Client: The target is a carboxymuconolactone decarboxylase-like domain-containing protein.

Target sequence: MVKNPAFEEFKETFPESGVLFGELFNTVAGVALDEKTKQLVYLGILTTVRYAPAVRVHIHKALEAGATKEEIQEAMMLTIPAGGLCNFLAVFPDVKDELQR

Starting nanobody, numbered sequentially along the chain: QVQLVETGGGLVQPGGSLRLSCTASGFPFASKFMNWVRQAPGKGLEWLSGIQGFIDSEYYVDSVKGRFTISRDNAKNTLYLQMNSLQPDDTAVYFCARPEGPLYLRGSPLDYWGQGTQVTVSS

Consultant: Every structure and outcome here is a computed prediction, with no laboratory measurement behind it.

Client: The first trial puts F54W, S57A, L103Q and Y104K into the binder. Is it worse at binding than the start, our reference?

Consultant: In CDR2, Phe54 nestles among target Phe25, Ala29, Lys38, Gln39, Tyr42 and His58, while Ser57 hydrogen-bonds to target Lys11. In CDR3, Leu103 and Tyr104 make backbone hydrogen bonds to target Glu23, and Tyr104 touches target Val19. Yes, predicted binding is far worse. No reliable pose emerges; tryptophan may crowd the pocket, but any of the mutations could contribute.

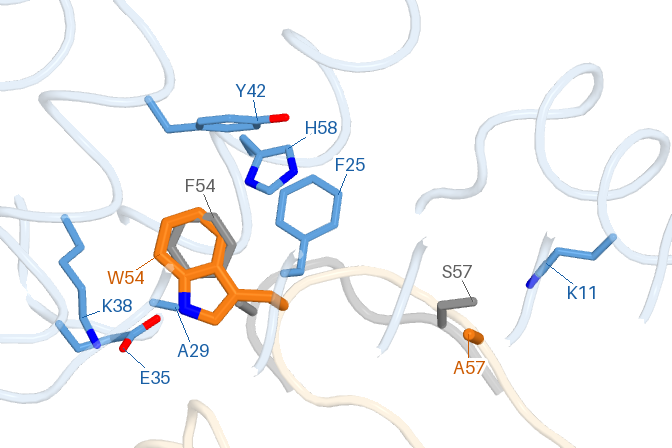
F54W and S57A near target Lys11, Phe25 and Tyr42, with old side chains gray, new ones orange and target residues blue. Throughout, dashed lines are the polar contacts of just the one model drawn; the text counts only contacts that most of the models share.

Client: Does E58D with P102V give a tighter or looser binder?

Consultant: Glu58 forms a salt bridge with target Lys3 and a backbone hydrogen bond with target Lys11; Pro102 grazes target Glu23. The prediction is tighter, so this becomes the reference. Asp58 now bridges both lysines, despite sitting near the like-charged target Glu8, and Val102 rests against Glu23. Either the added charge pairing or the packing could explain the gain.

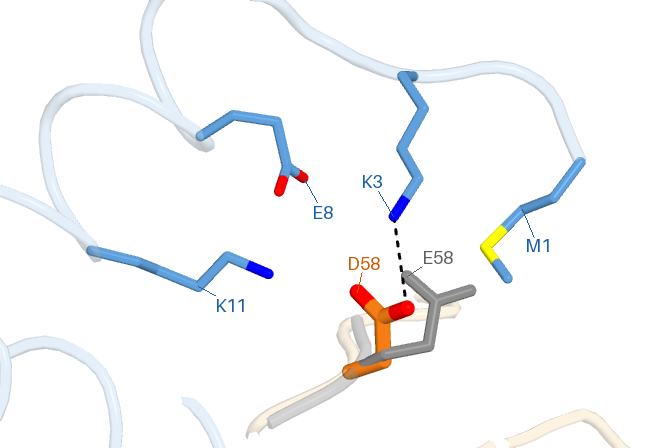
E58D beside target Lys3, Glu8 and Lys11.

Client: Choose a label for F54S with I55H: beneficial, detrimental or neutral.

Consultant: Phe54 fills its pocket, and neighbouring Ile55 lies against target Phe7, Phe21, Phe25 and His58. Strongly detrimental, by prediction. The binder cannot be placed with confidence, plausibly because polar side chains suit this aromatic surface poorly.

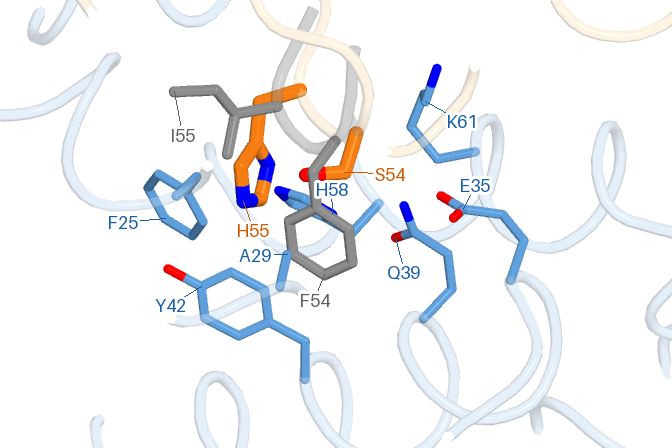
F54S and I55H laid onto the reference pose, near target Phe25, Tyr42 and His58.

Client: Briefly, what do F54Y and L103N do to binding?

Consultant: Besides packing, Phe54 makes a backbone hydrogen bond to target Gln39, as Leu103 does to target Glu23. They are predicted to impair it severely, leaving no dependable pose. Tyrosine adds only a hydroxyl, which may be costly to bury, though Asn103 could share responsibility.

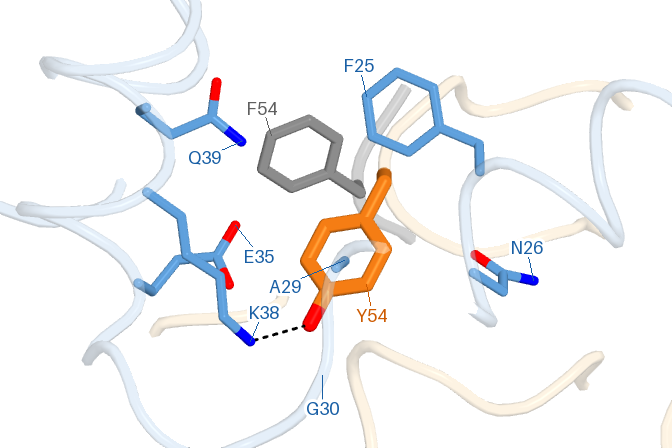
F54Y among target Phe25, Ala29, Lys38 and Gln39.

Client: How would S31G, Q52D, I55Y and S57E affect target engagement?

Consultant: Ser31 in CDR1 hydrogen-bonds to target Glu35 and Lys38. Gln52 touches target Gly22 and Phe25 and bonds to target Asn26. Ile55 meets the aromatic patch, and Ser57 contacts target Phe7 and Lys11. Expect much weaker engagement. The pose is unresolved, but lost hydrogen bonds, a buried charge or crowding by tyrosine could each matter.

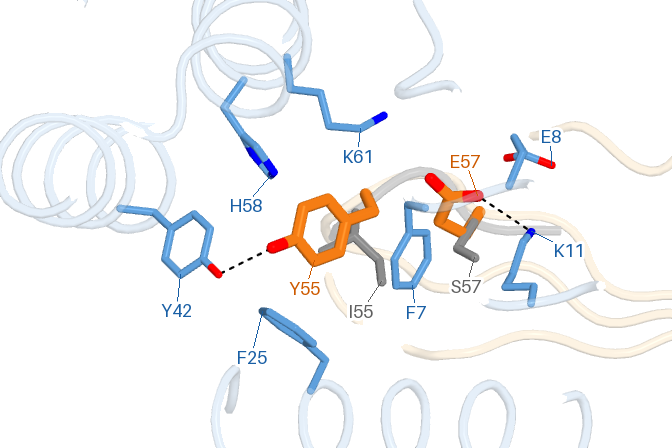
I55Y and S57E near target Phe7, Glu8, Lys11 and Phe25.

Client: Is a variant with A30Y, G53S and V102N worth synthesizing for tighter binding?

Consultant: Ala30 touches target Glu35, Gly53 makes a backbone hydrogen bond to target Lys61, and Val102 leans on target Glu23. No, it is predicted to bind far worse. With no trustworthy pose, I can only suggest that the small residues occupy places with little spare room.

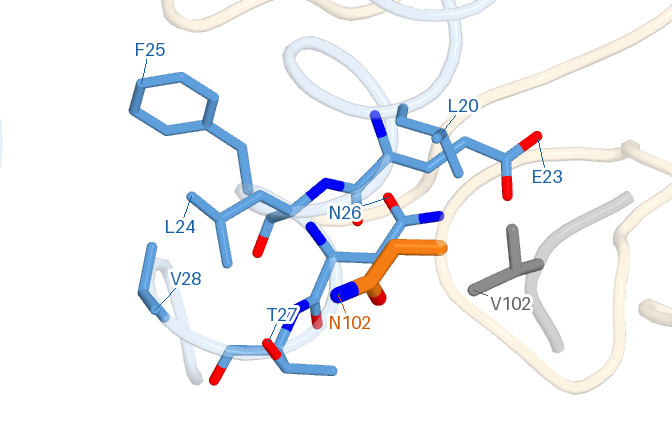
V102N laid onto the reference pose, near target Glu23, Asn26 and Thr27.

Client: Is the P28Y, I55M and Y59F variant worse than the reference?

Consultant: Pro28 touches target Val31, and Ile55 the aromatic patch. Tyr59 lies along target Lys11, Gly18 and Val19, hydrogen-bonding to the Gly18 backbone. Yes, computed binding is worse. Tyr28 gains contacts with target Glu35 and Lys38, but Met55 loses target His58, Phe59 lacks the hydroxyl for the Gly18 bond, and binder Phe33 loses target Glu23. Those losses seem to outweigh the gains.

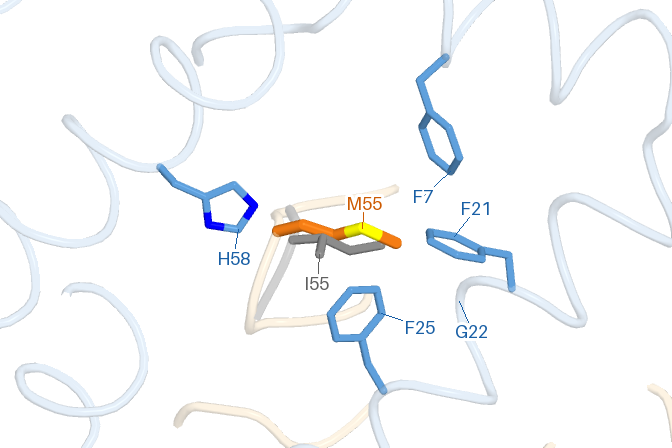
I55M near target Phe7, Phe21, Phe25 and His58.

Client: Tighter or looser with F33W, Y104G and L105R?

Consultant: Phe33 in CDR1 covers target Gly22 and Glu23, with a backbone bond to target Asn26. Tyr104 contacts target Val19 and Glu23, while Leu105 has no lasting partner. Much tighter in the prediction, making this the reference. Trp33 extends its packing to Asn26, Gly104 keeps the backbone bond to Glu23, and Arg105 brushes Val19 and Glu23. The binder's framework Asn74 also reaches target Glu64, although Ile55 and Val102 lose some packing. A broader ring and a positive charge near Glu23 may help, but neither is tested alone.

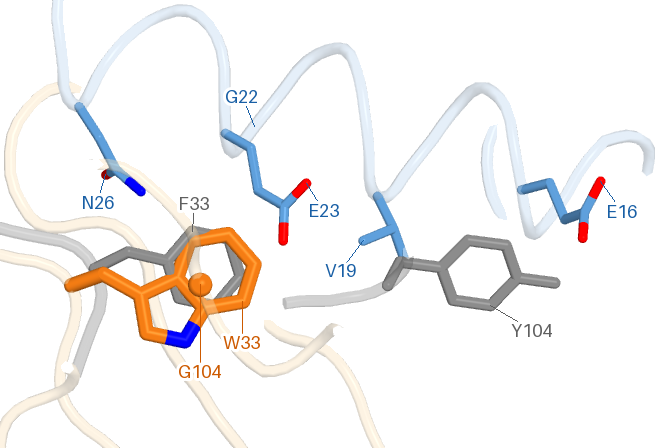
F33W and Y104G near target Val19, Gly22, Glu23 and Asn26.

Client: Which label fits P28L, F54W and I55R?

Consultant: Pro28 meets target Val31, Phe54 occupies its pocket, and Ile55 now touches target Phe25 and His58. Detrimental, by a large predicted margin. No convincing pose forms, perhaps because extra bulk and a charge both land on a largely nonpolar site.

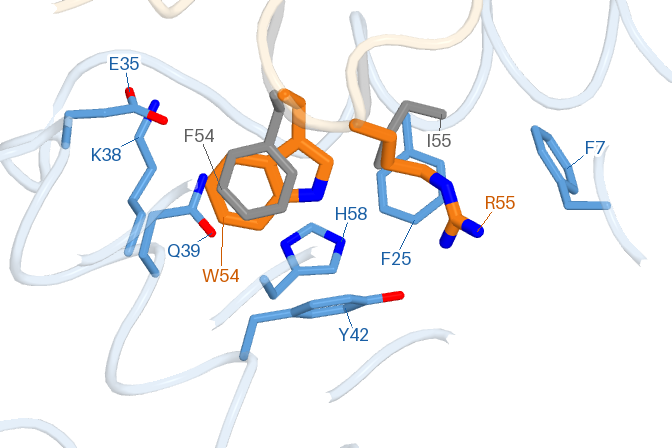
F54W and I55R near target Phe25, Lys38, Tyr42 and His58.

Client: In brief, G101R with G104Y and binding?

Consultant: In CDR3, Gly101 has no persistent target contact, and Gly104 has its backbone bond to target Glu23. The pair impairs predicted binding. Neither new residue holds onto the target, so that bond is gone. Glycine may suit this loop better, although tyrosine makes the same bond in the starting design.

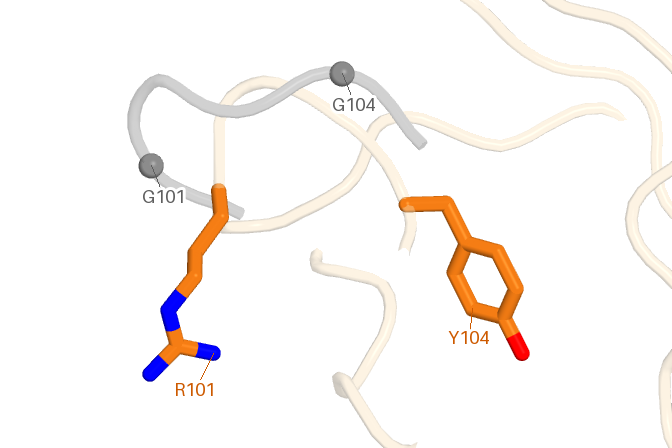
G104Y and G101R, with the old binder laid onto the new pose and no target residue close enough to draw.

Client: What do you predict for engagement with F54L, D58N, Y59E and G104Q?

Consultant: Phe54 sits in the pocket, Asp58 pairs with target Lys3 and Lys11, Tyr59 bonds to the backbone of target Gly18 and Gly22, and Gly104 to target Glu23. Much weaker engagement is expected. The new contacts are uncertain, but removing both rings and the aspartate's charge probably strips away much of CDR2's grip.

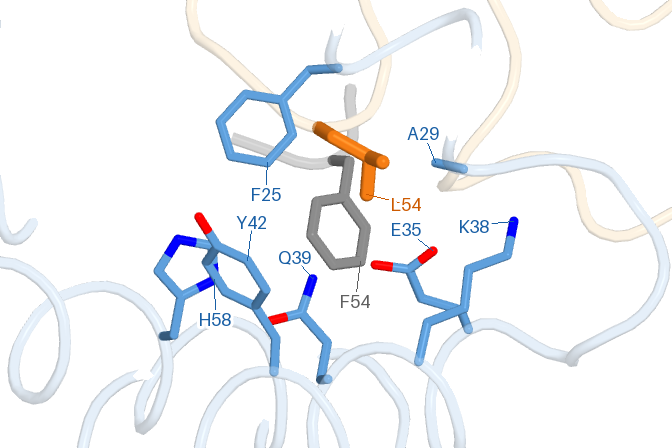
F54L among target Phe25, Lys38, Tyr42 and His58.

Client: Would S31Q, I55L and Y59M be worth making for tighter binding?

Consultant: Ser31 bonds to target Glu35 and Lys38, Ile55 touches target Phe25 and His58, and Tyr59 lines the target helix around Gly18. No, modelled binding is far worse, with no settled pose. Leucine and methionine are hydrophobic, so the trouble may lie in shape, the missing hydroxyl or the longer Gln31.

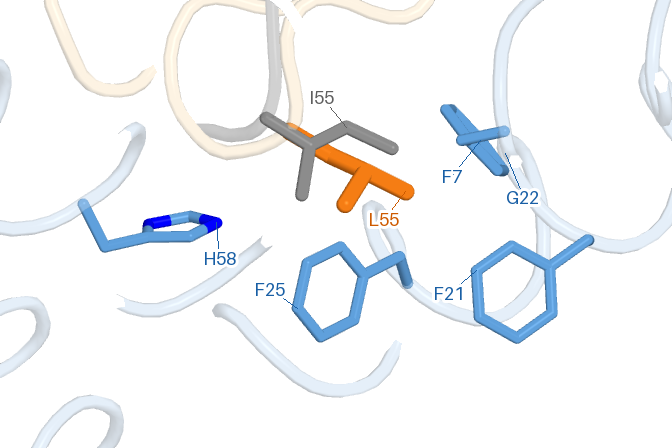
I55L near target Phe7, Phe21, Phe25 and His58.

Client: Does W33F with G104Y bind worse than the reference?

Consultant: Trp33 spans target Gly22, Glu23 and Asn26, and Gly104 bonds to that same glutamate. Yes, worse by prediction. Tyr104 keeps the backbone bond, while Phe33 trades packing against Asn26 for a backbone bond. Binder Val102 loses its own bond to Asn26, and Asn74 its packing against target Glu64. Evidently Arg105 alone does not deliver the whole earlier gain.

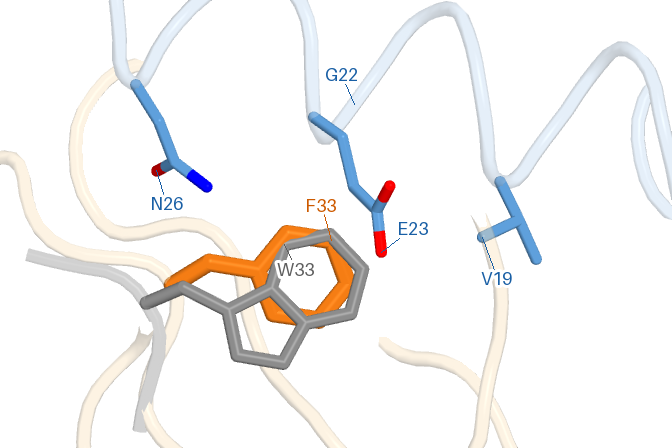
W33F beside target Val19, Gly22, Glu23 and Asn26.

Client: Is the W33R, I51L, G104R and R105Y variant tighter or looser?

Consultant: Trp33, Gly104 and, loosely, Arg105 gather around target Glu23, while Ile51 in CDR2 skims target Met1. Far looser, as computed. Arg33 forms a salt bridge with Glu23, but Tyr105 only grazes it, and Leu51 and Arg104 make no stable contact. Bonds to target Asn26 and Glu64 also disappear. The salt bridge apparently cannot offset the lost packing and hydrogen bonds.

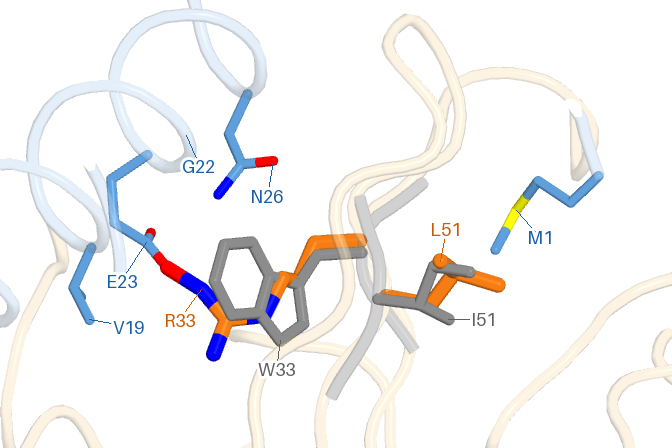
W33R and I51L with target Met1, Gly22, Glu23 and Asn26.

Client: Beneficial, detrimental or neutral for W33F with G101R?

Consultant: Trp33 covers target Gly22, Glu23 and Asn26; Gly101 has no regular partner. The predicted effect is detrimental. Arg101 finds no partner either, Phe33 no longer packs against Asn26, and binder Val102 loses target Asn26 and Thr27. Regained contacts, Ile55 with target Phe7 and Lys65 with target Glu12, seem insufficient to compensate.

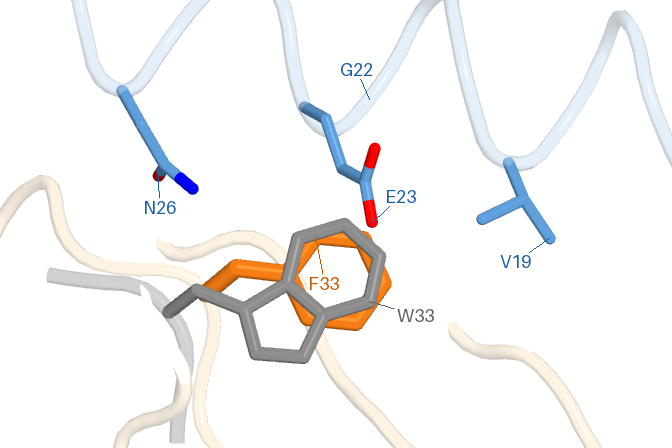
W33F near target Gly22, Glu23 and Asn26.

Client: And what do W33F, P99L, G101R and L110R do to binding?

Consultant: Trp33 lies on that same target helix, while Pro99, Gly101 and Leu110 in CDR3 have no sustained target contact. They improve predicted binding, and the variant becomes the reference. Phe33 and Val102 both reach target Val19, Val102 gains a backbone bond to target Glu23, and Ile55 regains target Phe7. Leu99 and Arg101 lightly touch target Asn26 and Glu23 respectively; Arg110 has no steady partner. Since W33F with G101R fares worse, P99L, L110R or both make the difference, perhaps by reshaping CDR3. Their own contacts do not explain it.

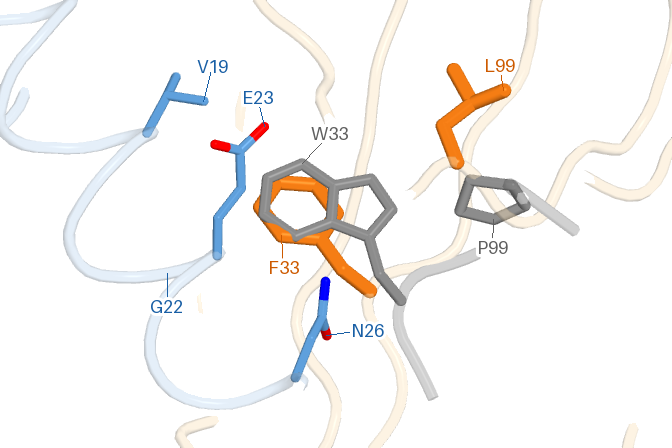
W33F and P99L near target Val19, Gly22, Glu23 and Asn26.

Client: Which design is best overall?

Consultant: That last variant, which has a confidently modelled interface and is predicted to bind far better than the start. It carries E58D, P99L, G101R, P102V, Y104G, L105R and L110R, with position 33 back to phenylalanine.

Final sequence: QVQLVETGGGLVQPGGSLRLSCTASGFPFASKFMNWVRQAPGKGLEWLSGIQGFIDSDYYVDSVKGRFTISRDNAKNTLYLQMNSLQPDDTAVYFCARLERVLGRRGSPRDYWGQGTQVTVSS

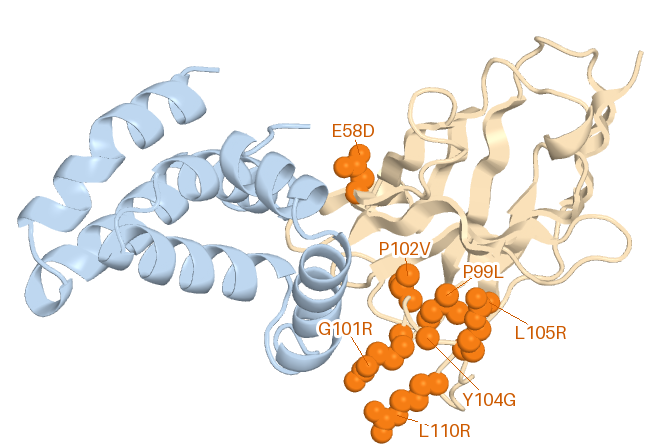
The final complex, with the target pale blue, the binder pale orange and side chains that differ from the start as orange spheres.

Client: What does this target want from a binder?

Consultant: The predictions favor a closely fitted CDR2: Phe54 in the pocket lined by target Phe25, Tyr42 and His58, branched Ile55 on the adjoining aromatic patch, and Tyr59 offering both ring and hydroxyl near target Gly18. Around these they favor polar partners, with Ser31 for target Lys38, Gln52 for target Asn26, Asp56 for target Lys61, Ser57 for target Lys11, and Asp58 for target Lys3 and Lys11.

Along the target helix from Val19 to Asn26, they favor an aromatic residue at binder position 33, tryptophan or phenylalanine depending on CDR3, and backbone hydrogen bonding from CDR3 to target Glu23. The best designs carry Val102, Gly104 and Arg105.

They argue against replacing Phe54, Ile55 or Tyr59, even conservatively, and against trading ring packing for charge. Every such trial fares worse, though always alongside other mutations, so the cost of each remains an inference.